User: The target is 7,8-dihydroneopterin aldolase from Chloroflexota: MNKYDQIFIEDLKCYAKIGIFDWERETKQPLIINITLDIKKFDYISDDINDTVNYKSLSHKINELIEDSEYQLIETLGVEIAKLCLKEKKVINASIKIDKPGALKLSKNVGVIISRSKNEN
The starting nanobody, numbered sequentially along its chain: QVQLVESGGGLVQAGGSLRLSCAASRRTSDIKGMAWFRQAPGKEREFVAKIHLKLGLTTYGDSVKGRFTISRDKGKNTVYLQMDSLKPEDTAVYYCAAAKSISPVRYVSSYVYWGQGTQVTVSS

Computed backbone of the complex, before any changes:
Amino acid sequence: MNKYDQIFIEDLKCYAKIGIFDWERETKQPLIINITLDIKKFDYISDDINDTVNYKSLSHKINELIEDSEYQLIETLGVEIAKLCLKEKKVINASIKIDKPGALKLSKNVGVIISRSKNEN
Amino acid sequence: QVQLVESGGGLVQAGGSLRLSCAASRRTSDIKGMAWFRQAPGKEREFVAKIHLKLGLTTYGDSVKGRFTISRDKGKNTVYLQMDSLKPEDTAVYYCAAAKSISPVRYVSSYVYWGQGTQVTVSS
């Protein structure tokens, strides 16, 4: 039996200035972000947004982070997104998958999966 | 034009604490991040900490992680650096800096506004 319930955000499409080359720093590139959040099990009897994670608010914060930043590595972006997720009171673990579609000629996709837990820092 | 003003520096014994403050002369929404750097005599300017002003995300230099805490006043362009467990090697002029975008690297060139600095001296 799973110890946690999960909230997910699937295929969040963002446009980011990311990479080390001059053209990467001047032109936004598509990224696809998949997020899975482990949250503590709860009964939700009160039907109250404060008992869970507001995923609409969280996805807006993620987009704001991307718009405000120019990371070189998708690994760095993934770590920062995980930090955002873990600031949510209910989140115990966060798994962030970032895809950079079309980045490799001989591959369908390339990306990173960053997993972080509350209290690992 | 934005001016950054640091305060809170001084002399403190090793193991002690200090809190630095930095305020912008005017509020502006185009500042996305603020940071602290330090420079000891004869050394290059070293990154200490940065914070995303709206989202509160923080990053620390390796030499200060676990001992220093950067924070901000929500809705203002004001940041603080709480420095605990101070060591003689923390002795430096501490500079506040502000950026229009959050850079992944800790380059001084990413910061467009700088304060004049405040001296922190940690005696053994």
All structures and binding outcomes here come from computation, not measurement.

Does K32Y tend to improve or spoil binding? The binder's K32, in CDR1, lies against target D68 and forms a salt bridge with it.

Expert: It is predicted to spoil binding badly. No reliable pose emerges, so the tyrosine's contacts are unknown. Losing the positive charge beside D68 is a likely cause. The starting design remains the reference.

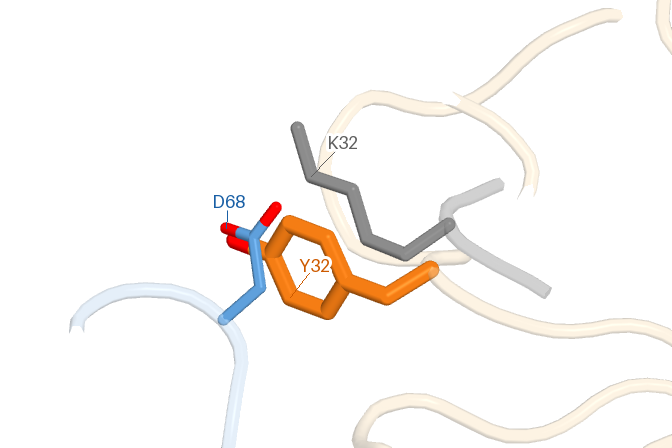
K32Y beside target D68, with the old side chain gray, the new one orange and target residues blue. Dashes in these pictures mark polar contacts in a single prediction; a bond that most other predictions lack is treated as absent in the text.

User: Binder S101, in CDR3, only grazes target D68 and E70. If S101I were made, would binding suffer?

Expert: No, predicted binding actually improves. I101 packs against target D68, S69 and E70, and binder T59 gains a hydrogen bond to target K83. The larger, branched side chain probably fills space that serine leaves empty. This variant becomes the reference.

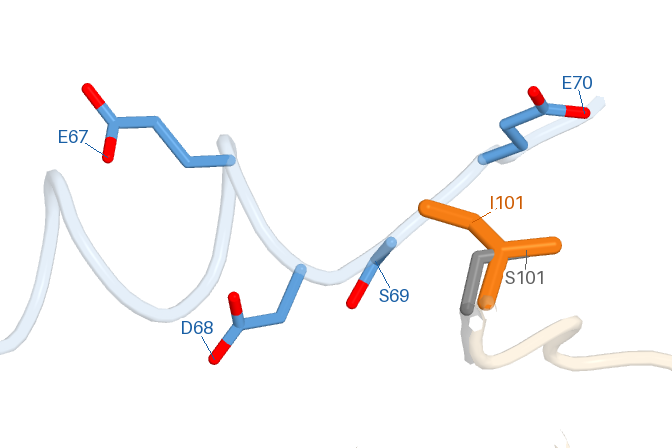
S101I with target E67, D68, S69 and E70.

User: Briefly: I101Y and binding? It replaces the isoleucine resting on target D68, S69 and E70.

Expert: It impairs predicted binding. Y101 packs only against E70, and the hydrogen bond from binder T59 to target K83 disappears. A long, flat ring seems to fit this stretch less well than a compact aliphatic group. I101 stays.

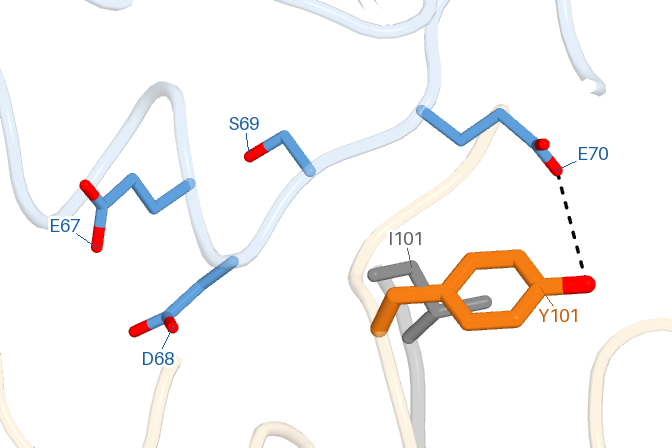
I101Y with target E67, D68, S69 and E70.

User: Binder L57, in CDR2, sits against target L65, K83 and L84. Would you keep the L57D variant or drop it?

Expert: Drop it; predicted binding suffers severely, and the complex cannot be modelled with confidence. Although K83 could offer a charge partner, pressing a carboxylate against two leucines probably costs too much, since it must shed water there.

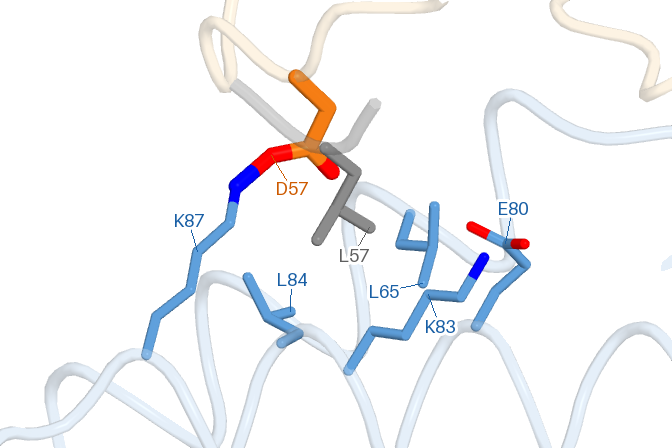
L57D with target L65, E80, K83, L84 and K87.

User: Assess whether K32N is likely to gain or lose affinity. It replaces the binder lysine paired with target D68.

Expert: It is predicted to lose affinity, again without a dependable pose. Asparagine is polar but shorter and neutral. Together with the tyrosine result, this suggests that D68 needs lysine's charge or reach, beyond a mere hydrogen-bond donor. K32 stays.

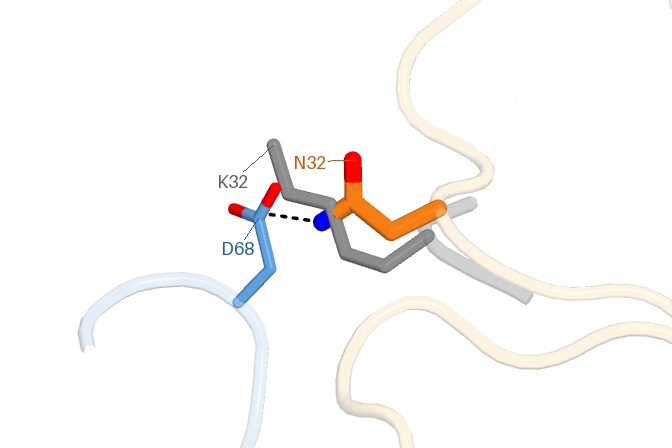
K32N beside target D68.

User: Does L57F/T58K/I101R tend to improve or spoil binding? Binder L57 contacts target L65, K83 and L84, the T58 backbone hydrogen-bonds to K83, and I101 covers D68, S69 and E70.

Expert: It is predicted to spoil binding heavily, leaving no trustworthy pose. Phenylalanine might crowd its patch, lysine might repel K83, and arginine might pack poorly, but their effects cannot be separated. None carries forward.

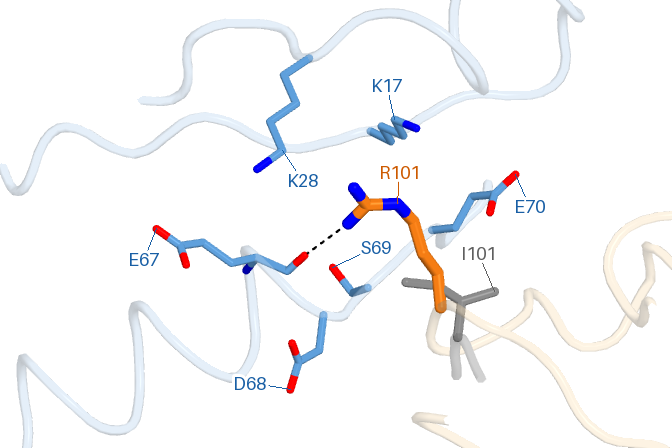
I101R with target residues including E67, D68, S69 and E70.

User: If L57I were made on its own, at the binder position touching target L65, K83 and L84, would binding suffer?

Expert: No, it is expected to hold about steady. I57 touches the same residues, suggesting that this patch tolerates different branching in a hydrophobic side chain of equal size. The reference keeps L57.

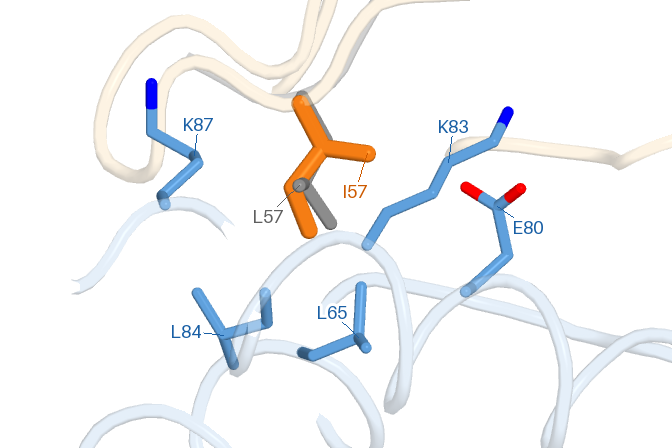
L57I with target L65, E80, K83, L84 and K87.

User: Briefly: S110R and binding? Binder S110, in CDR3, has no consistent contact with the target.

Expert: It improves predicted binding. R110 reaches target E70, packing against it and forming a salt bridge, which apparently outweighs the nearby positive charge of target R25. Binder L55 now also touches target E64, binder S103 touches E70, and binder R106 hydrogen-bonds to Q72, although I101 loses its packing on D68. This is the new reference.

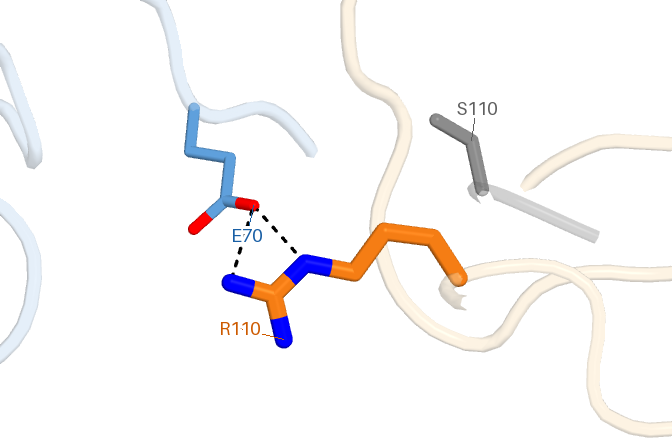
S110R beside target E70.

User: Would you keep L57V/I102L/Y107M or drop it? Binder L57 contacts target L65, K83 and L84. Binder I102 rests on S69 and makes backbone-to-backbone hydrogen bonds with D68 and E70, while binder Y107 packs against Q72 and hydrogen-bonds to it.

Expert: Keep it; predicted binding improves, and all three changes enter the reference. V57 retains K83 and L84 but loses L65, L102 preserves the isoleucine's contacts, and M107 touches Q72 without the hydrogen bond. Elsewhere, binder K50 gains a hydrogen bond to target Y71, binder P104 packs on Y71, and I101 regains D68, while S103 leaves E70. The changed residues gain no contacts themselves, so the benefit may come from better seating of the loops. No single change can take the credit.

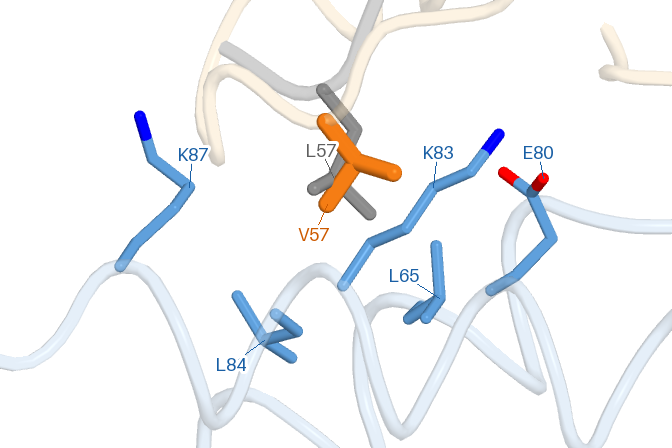
L57V with target L65, E80, K83, L84 and K87.

User: Assess whether K54I/L55G/L102Q is likely to gain or lose affinity. In CDR2, K54 forms a salt bridge with target E64, and L55 lies against K61, E64, L65 and L84. Binder L102 touches S69 and bonds to the backbone of D68 and E70.

Expert: It is predicted to lose a great deal of affinity, and no convincing pose is found. The variant removes a charge pair, strips away a broadly packed side chain and makes position 102 polar. Any of these could be responsible, and the reference stands.

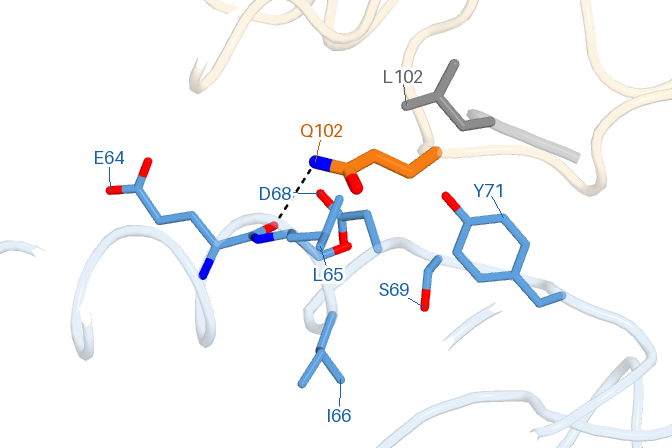
L102Q with target residues including L65, D68, S69 and Y71.

User: Does G56L/T58V/L102A tend to improve or spoil binding? Binder G56 just brushes target K87, the T58 backbone bonds to K83, and L102 holds the stretch from D68 to E70.

Expert: It is predicted to spoil binding greatly, so it is set aside. L56 still only brushes K87 and V58 keeps the backbone bond, but A102 scarcely reaches D68 and S69, and its backbone bonds are gone. Binder K50 also loses target Y71, binder H52 stops packing on D68, and L55 leaves E64. A large side chain at 102 may hold the backbone in place, though the other changes could contribute.

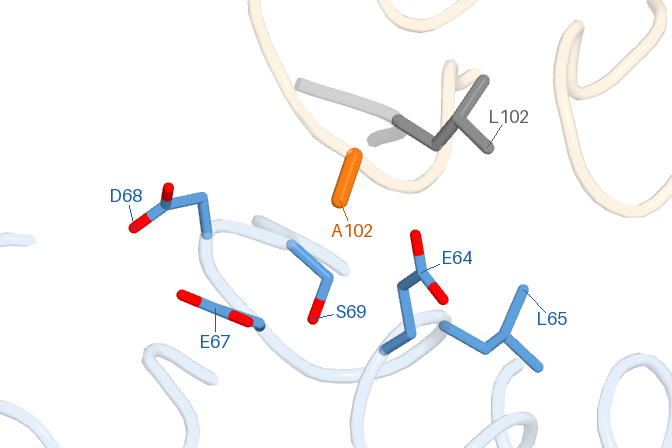
L102A with target E64, L65, E67, D68 and S69, the old binder laid onto the new pose.

User: Binder L55 nestles against target K61, E64, L65 and L84. If L55I were made, would binding suffer?

Expert: Yes, predicted binding suffers greatly. I55 keeps K61, L65 and L84 but loses E64. Binder K50 and P104 both lose target Y71, and I101 stops packing on D68. Branching nearer the backbone may shift how the nanobody sits, although the local contacts hardly explain so large a drop. L55 stays.

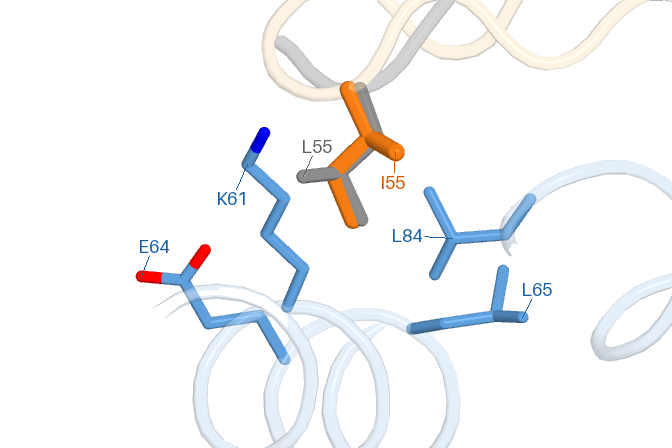
L55I with target K61, E64, L65 and L84.

User: Briefly: K50L/G56Y/M107E and binding? Binder K50 hydrogen-bonds to target Y71, G56 skims K87, and M107 rests on Q72.

Expert: It impairs predicted binding and is not kept. L50 makes no lasting contact, Y56 still only skims K87, and E107 trades Q72 for a salt bridge with target R25. Binder L55 loses E64, P104 loses Y71, and R106 loses its bond to Q72. The new charge pair apparently cannot offset these losses, which cannot be assigned to one change.

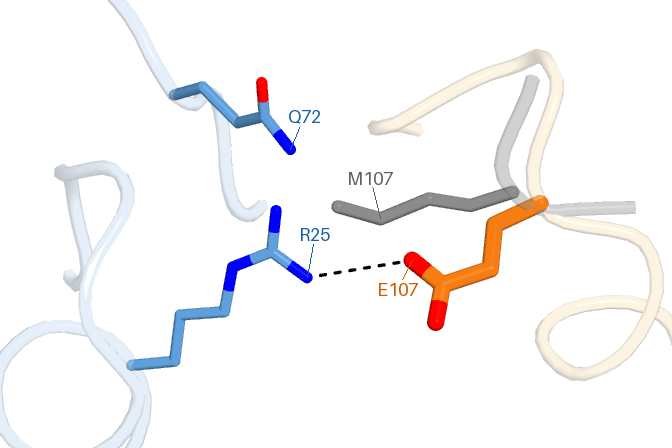
M107E with target R25 and Q72.

User: On the current reference, where binder K32 still pairs with target D68, would you keep K32Y or drop it?

Expert: Drop it; predicted binding again falls sharply, with no credible pose. The contacts gained elsewhere do not seem to make this salt bridge dispensable.

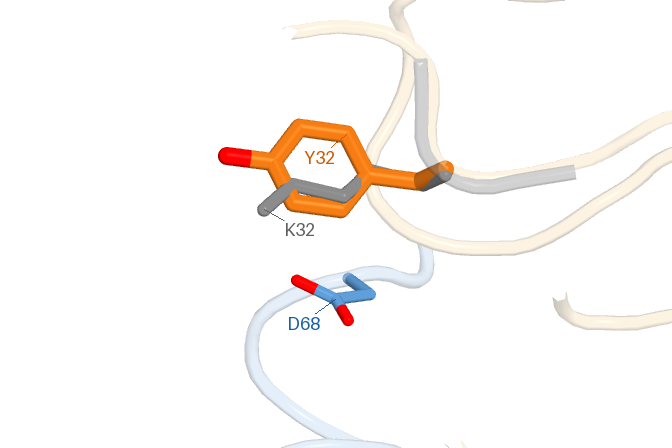
K32Y beside target D68, the variant laid onto the earlier design's pose.

User: Assess whether V57L/L102I/M107R is likely to gain or lose affinity. Binder V57 touches target K83 and L84, L102 engages D68, S69 and E70, and M107 touches Q72.

Expert: It is predicted to lose affinity, so the reference stands. L57 reaches L65 and K87 as well, and I102 keeps the leucine's contacts, but R107 finds no stable partner. Binder K50 loses Y71, I101 loses D68, and R106 loses Q72. Arginine may be unwelcome near target R25, though reverting positions 57 and 102 could also matter.

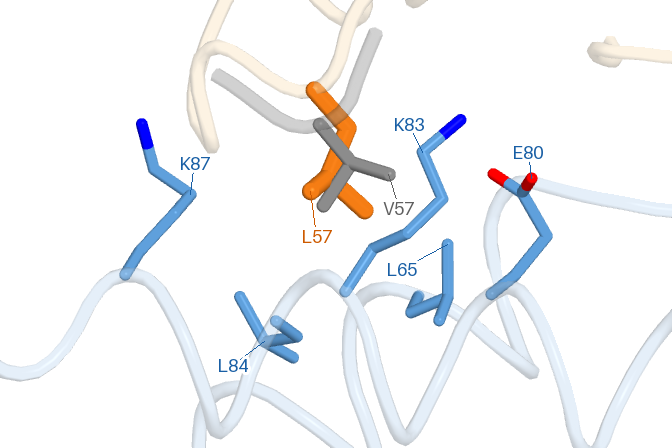
V57L with target L65, E80, K83, L84 and K87.

User: Which design is best overall?

Expert: The one carrying L57V/S101I/I102L/Y107M/S110R. Its predicted binding is far better than the starting design's, with moderate confidence in the modelled interface.

Its sequence is: QVQLVESGGGLVQAGGSLRLSCAASRRTSDIKGMAWFRQAPGKEREFVAKIHLKLGVTTYGDSVKGRFTISRDKGKNTVYLQMDSLKPEDTAVYYCAAAKILSPVRMVSRYVYWGQGTQVTVSS

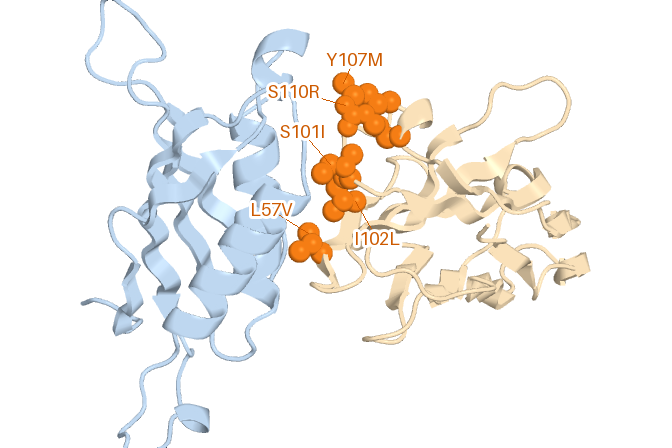
The final complex, with the target pale blue, the binder pale orange and side chains differing from the start as orange spheres.

User: What does this target want from a binder?

Expert: The predictions favor positive charges facing its acidic residues: binder K32 at target D68, supported by H52, and R110 at E70. Binder K54 pairs with E64, though it is never changed alone.

They also favor aliphatic side chains of the proper shape. Target L65 and L84 suit leucine at binder position 55, with leucine, isoleucine or, in the best combination, valine alongside at 57. The stretch from D68 to E70 suits isoleucine at 101 and leucine or isoleucine at 102, whose backbone bonds to the target's. Around this core, binder T58 and T59 hydrogen-bond to K83, T59 also to E80, K50 and P104 meet Y71, and R106 and M107 meet Q72.

The predictions disfavor neutral replacements for K32, aspartate at 57, tyrosine at 101 and even the conservative L55I. Small or polar residues at 102, bulk at 56 and charge at 107 also look unpromising, but that evidence comes only from combined changes.